# Minibinder edits against SMI1-KNR4

The target is the SMI1-KNR4 cell-wall protein from Selenomonas ruminantium.

Target sequence: MNHIVEECIEEIRKYKSDVHELNPGIDRDIIEAFESKYNIKLPEDYKDFLTVYNGGELFIPGTVISGVFDENSLIEEENGYLLHLNLTNKWPDMGDELLIIADLIYGDMICYDCERHVIVQWDHEIGEVTIEWDSFADWLREEMKIGNELVDYDGIDKEE

Starting binder: SEKEKRVKKKIEEILGRKVADEHAKDAIKLRDEIASGKLSNLEIKKKINKIKKKYNLTKYQLKFLMKYGGVFLEEQ

Predicted structure:
Amino acid sequence: MNHIVEECIEEIRKYKSDVHELNPGIDRDIIEAFESKYNIKLPEDYKDFLTVYNGGELFIPGTVISGVFDENSLIEEENGYLLHLNLTNKWPDMGDELLIIADLIYGDMICYDCERHVIVQWDHEIGEVTIEWDSFADWLREEMKIGNELVDYDGIDKEE
Amino acid sequence: SEKEKRVKKKIEEILGRKVADEHAKDAIKLRDEIASGKLSNLEIKKKINKIKKKYNLTKYQLKFLMKYGGVFLEEQ
Repeated sequence: MNHIVEECIEEIRKYKSDVHELNPGIDRDIIEAFESKYNIKLPEDYKDFLTVYNGGELFIPGTVISGVFDENSLIEEENGYLLHLNLTNKWPDMGDELLIIADLIYGDMICYDCERHVIVQWDHEIGEVTIEWDSFADWLREEMKIGNELVDYDGIDKEE
Repeated sequence: SEKEKRVKKKIEEILGRKVADEHAKDAIKLRDEIASGKLSNLEIKKKINKIKKKYNLTKYQLKFLMKYGGVFLEEQ
């Protein structure tokens, strides 16, 4: 388990249950089967997170992190799953190397760059990458920091 | 379209007709500021919270307006 991701998960658990809406974790074998089927390699820290929470929404209404859909599940695939977003909703101008792994509520997309092995923010209005993080863990830590500046653990807005 | 009419009606039910016009202006201004590249992610989220407070929105009303606001923040 990546230490930064573990710290972020511990921080998430401090919030009242209606602040975040996160899916149950998924077995790593299912993630690896997905990687093999679609010939992709997901970052290890992102996979660490998915084993605890298979995507969901942070700081409702907030950032929606993509999960991996289990094709053998009786649950229908929804728009928040990784395969659906990247095979059906990806902008034509986005490079093939950019894999959408989260959505911001104002329309920008958080992507894994499969060639450079970094996390980027795709600005949908400009149509280009505008921000970069070294890892999913670094991005997630910043996302938690931003959320904590705006809302307390009881889900009450800090700005008055 | 029929979908657009239902969404517009839902926005008016949440905000009231006159207030919906003011909200649309605020949303367009925010969209333009975001597109300018001048705002950090924290600054954008702060401005969204100000809209939430200005219009006394619940978190679920805000989610609906952000999800469907782009349909009525029309351009093309």

Every structure and binding effect described here is a computed prediction, not a measurement.

## L42E

Problem. L42, in the binder's third helix, rests against the target's I146, E149 and L150. What happens with glutamate there?

Solution. The edit is predicted to be severely damaging, and the starting design remains the running best. No reliable binding pose emerges. A negative charge probably suits neither the two hydrophobic neighbours nor the like-charged E149.

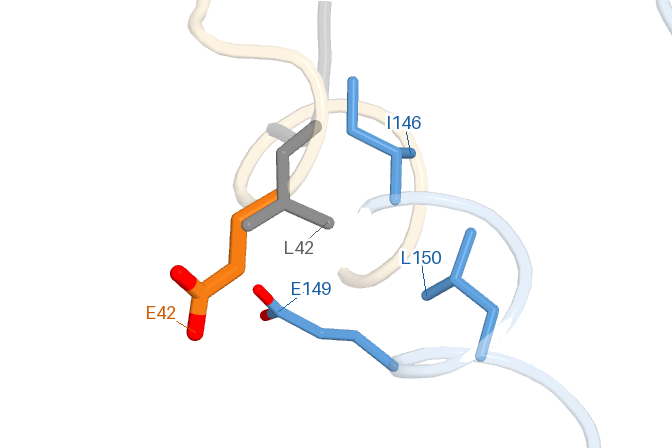
L42E, laid onto the earlier pose, beside the target's I146, E149 and L150, with the old side chain gray, the new one orange and target residues blue. These views use one predicted model apiece and draw its polar contacts as dashes; the description keeps to bonds found in a majority of the models.

## I44Q and K53Q

Problem. In the binder's third helix, I44 packs against the target's Y106, while K53 grazes its D157 and E160. How do two glutamines fare?

Solution. They are predicted to destabilize the complex and are dropped. The mutant's placement is uncertain. Weaker hydrophobic packing or the loss of a positive charge near acidic residues could be responsible.

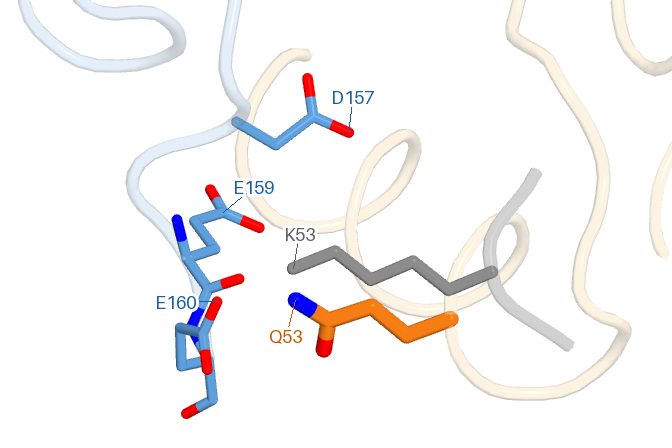
K53Q, overlaid on the earlier pose, with the target's D157, E159 and E160.

## K59M

Problem. K59, in the binder's fourth helix, forms a salt bridge with the target's D18 and a hydrogen bond to its backbone. Can methionine stand in?

Solution. This mutant is predicted to destabilize the complex greatly, so it is set aside. It has no dependable pose. Methionine has similar reach but no charged amino group, which suggests that the polar link to D18 matters.

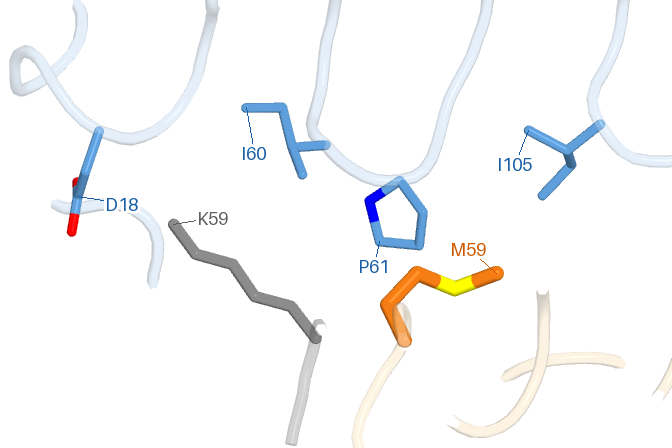
K59M on the earlier pose, with the target's D18, I60, P61 and I105.

## K67R

Problem. The binder's K67, in helix four, makes no lasting contact with the target. What does arginine do?

Solution. The edit is predicted to be advantageous, and the mutant becomes the running best. R67 forms a salt bridge with the target's D103, hydrogen-bonds to the backbone of G62 and lies against I105. Its broad guanidinium group probably helps by engaging several partners at once.

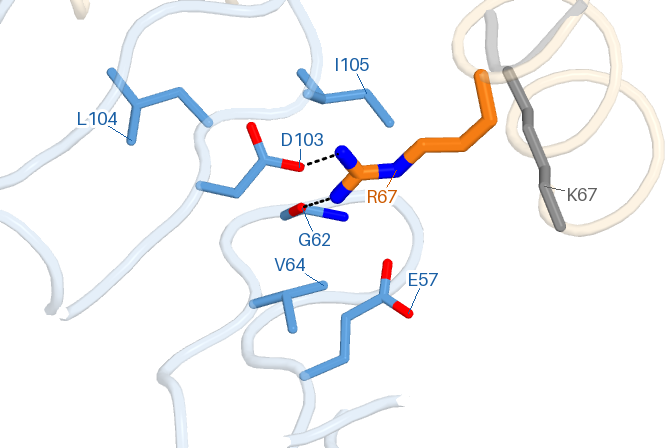
K67R among the target's E57, G62, V64, D103, L104 and I105.

## K46N

Problem. K46, in the binder's third helix, leans on the target's L150. What follows from a change to asparagine?

Solution. The prediction is a severely damaging effect, and K46 stays. The binder cannot be placed with confidence. Asparagine lacks both the carbon chain that meets L150 and a charge complementing this acidic region, and it is a poor helix former; any of these may contribute.

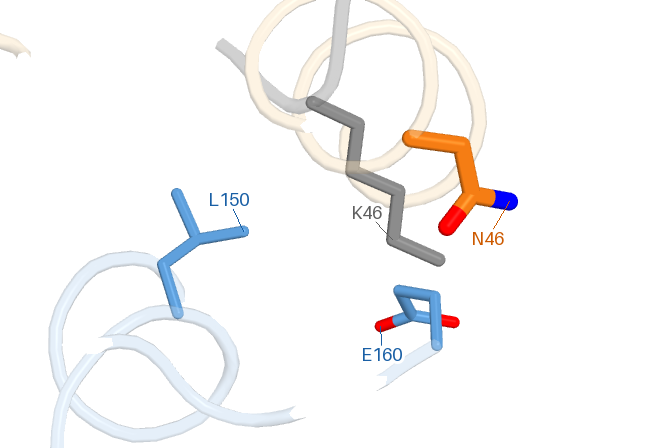
K46N, superposed on the earlier pose, near the target's L150 and E160.

## L42G

Problem. The binder's L42 still contacts the target's I146, E149 and L150. What if glycine removes the side chain?

Solution. This is predicted to stabilize the complex, giving a new running best. G42 only brushes I146. The binder's K53 gains packing against the target's D157 and a hydrogen bond to the K158 backbone, while the binder's R31 and K45 lose their packing on the target's E125 and L150, respectively.

The helix may settle differently without leucine's bulk. Glutamate's earlier result therefore probably reflects the charge it adds more than the packing it removes.

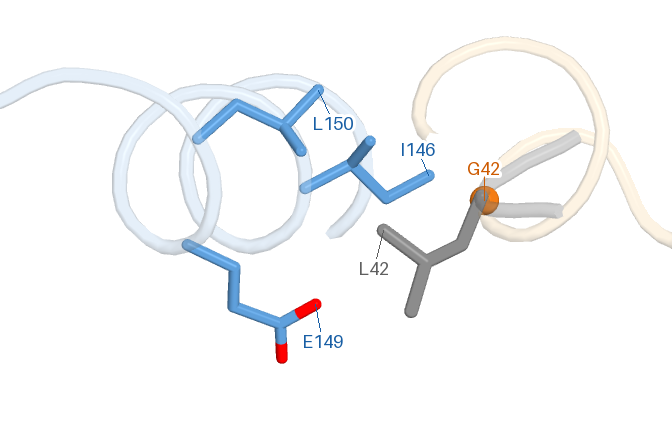
L42G facing the target's I146, E149 and L150.

## N41H

Problem. N41, in the binder's third helix, hydrogen-bonds to the target's Y106 and Q121. How does histidine compare?

Solution. It is predicted to be tolerated, with no clear gain, so the running best keeps N41. H41 hydrogen-bonds to the target's Y106 and E143 and packs against both, as well as L104 and I146. The binder's K45 trades packing on the target's Y106 for L150. The new contacts seem to offset the lost ones, including the bond to Q121.

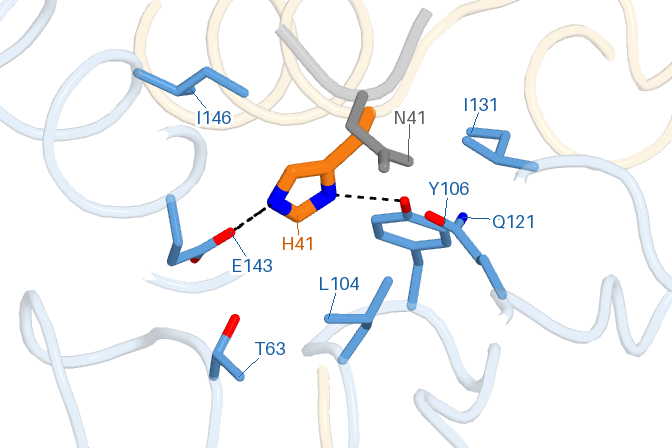
N41H with the target's T63, L104, Y106, Q121, I131, E143 and I146.

## K45M and L62M

Problem. The binder's K45, in helix three, touches the target's Y106 and I146 and forms a salt bridge with E143. The binder's L62, in helix four, sits on the target's P61. What do two methionines bring?

Solution. Together they are predicted to be advantageous, and both enter the running best. M45 packs against the target's I105, Y106, I146 and L150, while M62 keeps the P61 contact. The binder also gains a salt bridge from K46 to the target's E149, and packing from Y60 and K63 onto the target's I60 and E57, respectively.

A flexible nonpolar chain plausibly suits the hydrophobic patch facing position 45, but neither edit can be credited alone.

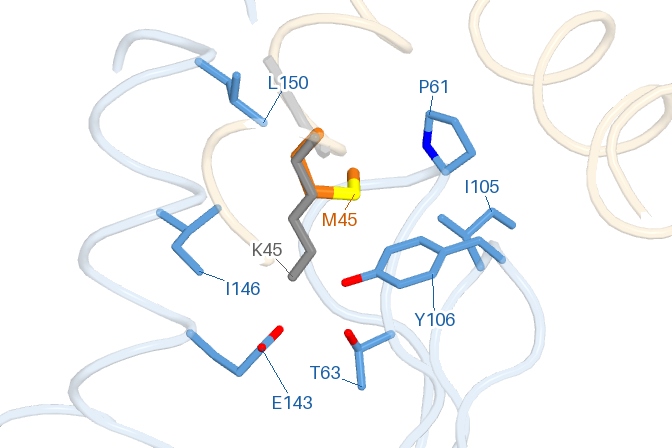
K45M amid the target's P61, T63, I105, Y106, E143, I146 and L150.

## A35V and K52Y

Problem. The binder's A35, in helix two, packs against the target's E125, and its K52, in helix three, forms a salt bridge with the target's D157. What comes of valine and tyrosine?

Solution. The pair is predicted to destabilize the complex strongly and is discarded. V35 only skims the target's E125 and I126, and Y52 meets D157 with a hydrogen bond instead. The binder's R31 and K53 gain salt bridges, but its I34 loses the target's Y106, its K46 loses the E149 bridge and its K59 loses the D18 backbone bond. Branched valine or the missing charge may shift the fit.

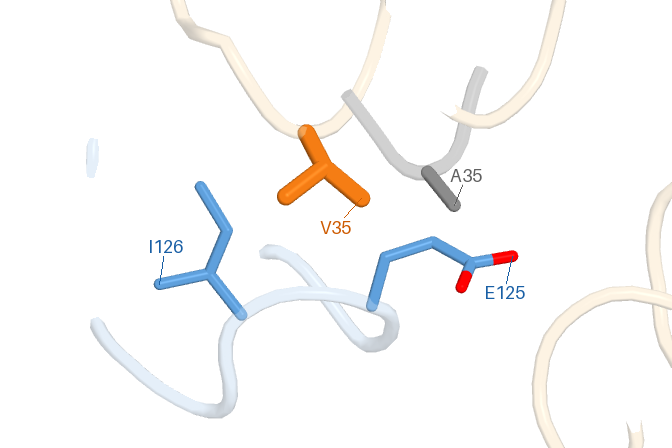
A35V next to the target's E125 and I126.

## R67K

Problem. The binder's R67 engages the target's G62, D103 and I105. What does a return to lysine do?

Solution. The reversal is predicted to be tolerated, changing little, and the running best retains R67. K67 loses the polar links but, unlike the original lysine, packs against I105. Arginine's earlier advantage may depend on the surrounding sequence, which has since changed.

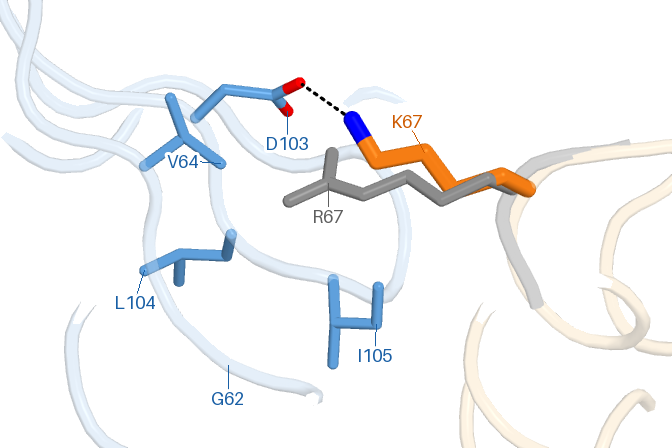
R67K with the target's G62, V64, D103, L104 and I105.

## I44Y and M62K

Problem. The binder's I44 and M62 rest on the target's Y106 and P61, respectively. How do tyrosine and lysine perform?

Solution. The mutant is predicted to be highly damaging and is not kept. No trustworthy pose is found. Tyrosine may crowd Y106, or lysine may bring an unwelcome charge to the nonpolar proline ring; the pair cannot distinguish these explanations.

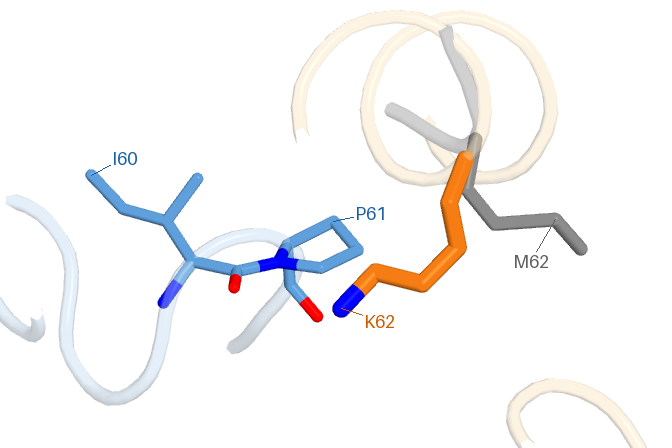
M62K, placed on the earlier pose, by the target's I60 and P61.

## K59F and K63N

Problem. The binder's K59 bonds to the target's D18 and touches its I60. One helical turn along, K63 forms a salt bridge with the target's E57 and packs against E57 and P61. What do phenylalanine and asparagine do here?

Solution. A large destabilization is predicted, so both lysines stay. The binding arrangement is unresolved. Neither replacement can form a salt bridge, which fits the K59M result, although the share due to K63N is unknown.

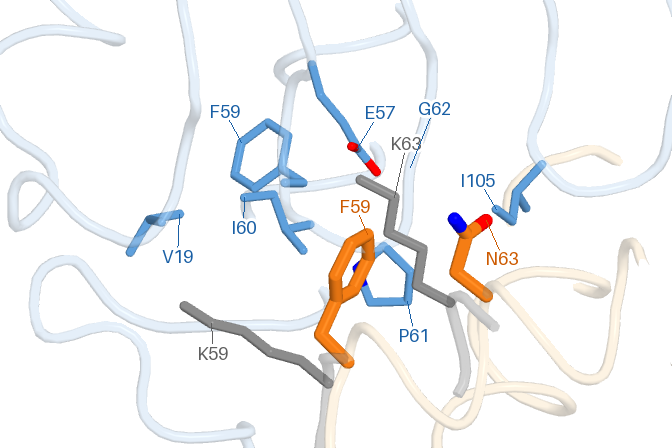
K59F and K63N on the earlier pose, with the target's V19, E57, F59, I60, P61, G62 and I105.

## N41G and R67S

Problem. The binder's N41 hydrogen-bonds to the target's Y106 and Q121, and its R67 reaches the target's G62, D103 and I105. What is the effect of glycine and serine?

Solution. These edits are predicted to be very damaging, leaving the running best unchanged. G41 scarcely meets Y106, and S67 has no persistent partner. The binder's Q76 picks up the target's W91, but its K46 loses the E149 bridge and its K53 the packing on D157. Both replacements are probably too short, since the larger histidine and lysine were each tolerated.

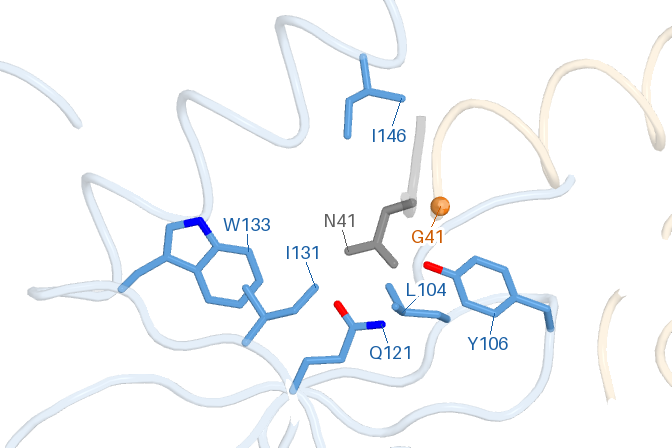
N41G with the target's L104, Y106, Q121, I131, W133 and I146.

## A35G and Y60A

Problem. The binder's A35 contacts the target's E125, and the binder's Y60, in helix four, lies against the target's I60. What results from glycine and alanine?

Solution. The combination is predicted to destabilize the complex and is not carried forward. G35 grazes the target's E125 and I126, while A60 loses steady contact. The binder's K59 gains the target's P61 but gives up its D18 salt bridge, and the binder's M62 and K63 lose packing on P61 and E57, respectively. Removing the ring may loosen helix four, though A35G could also contribute.

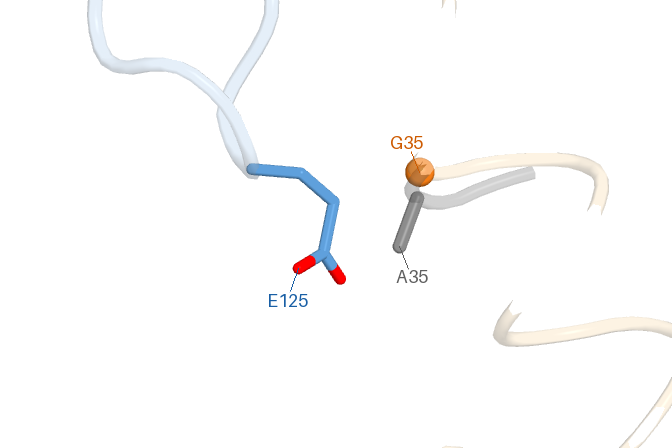
A35G beside the target's E125.

## Y60V

Problem. The binder's Y60 packs against the target's I60. How does valine fare as the only edit?

Solution. It is predicted to be damaging, so tyrosine remains. V60 makes no sustained target contact. Again the binder's K59 trades the salt bridge with the target's D18 for packing on P61, and its K63 loses packing on E57, although its L73 gains the target's H124. The resemblance to the previous mutant suggests that tyrosine helps position its neighbours.

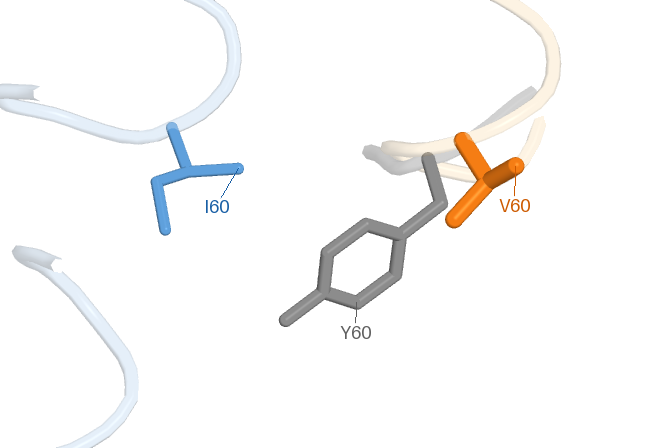
Y60V near the target's I60.

## I44L and K50S

Problem. In the binder's third helix, I44 touches the target's Y106, and K50 just reaches the target's E160. What do leucine and serine change?

Solution. The mutant is predicted to destabilize the complex sharply and is dropped. Its pose is too uncertain for contacts to explain the result. Isoleucine's particular shape may matter, or lysine's charge may help near the target's acidic tail.

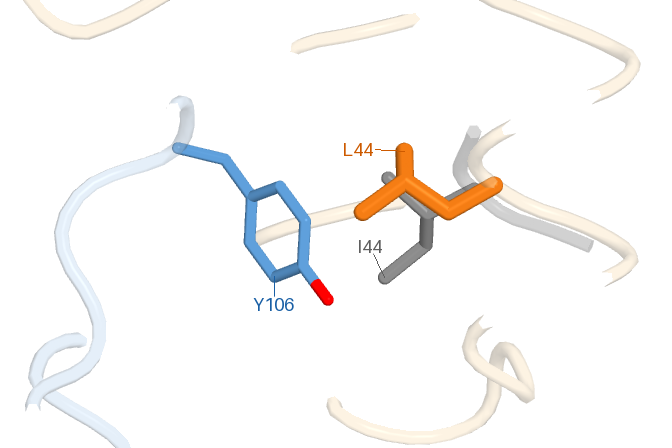
I44L, laid onto the earlier pose, against the target's Y106.

## The resulting design

The overall best carries L42G, K45M, L62M and K67R. It is predicted to form a much more stable complex than the starting design, with a confidently modelled interface.

Final binder: SEKEKRVKKKIEEILGRKVADEHAKDAIKLRDEIASGKLSNGEIMKKINKIKKKYNLTKYQMKFLMRYGGVFLEEQ

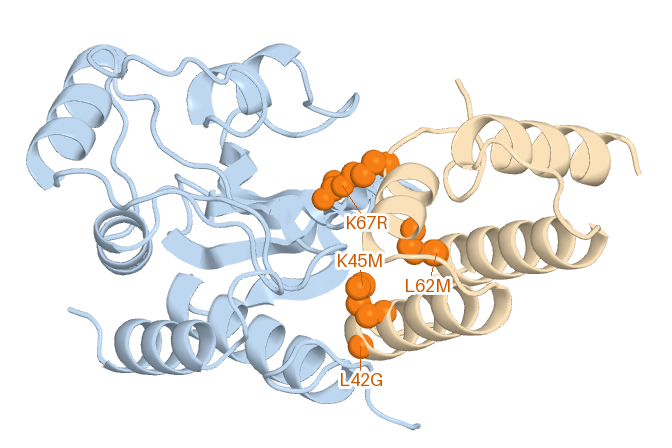
The final complex, with the target pale blue, the binder pale orange and the side chains that differ from the start as orange spheres.

## What this target wants from a binder

The predictions favor nonpolar packing around the target's I105, Y106, I146 and L150, supplied by the binder's I34, I44, M45 and M66. Every mutant replacing I44 fares worse, though each carries a second edit. Binder position 41 accepts asparagine or histidine, both hydrogen-bonding to the target's Y106, and position 42 favors glycine over leucine. Against the target's I60 and P61, the favored binder residues are a large ring at 60 and a nonpolar chain at 62.

Around this packing, the predictions favor long, positive side chains. The binder's K46, K52, K53, K59, K63 and R67 pair with the target's E149, D157, E159, D18, E57 and D103, respectively. Single edits support K46 and K59 most clearly, while position 67 also tolerates lysine in the final design.

The changes to avoid, on these predictions, are an acidic residue at binder position 42, neutral replacements for K46 or K59, a small side chain at 60, and shortening 41 and 67 together.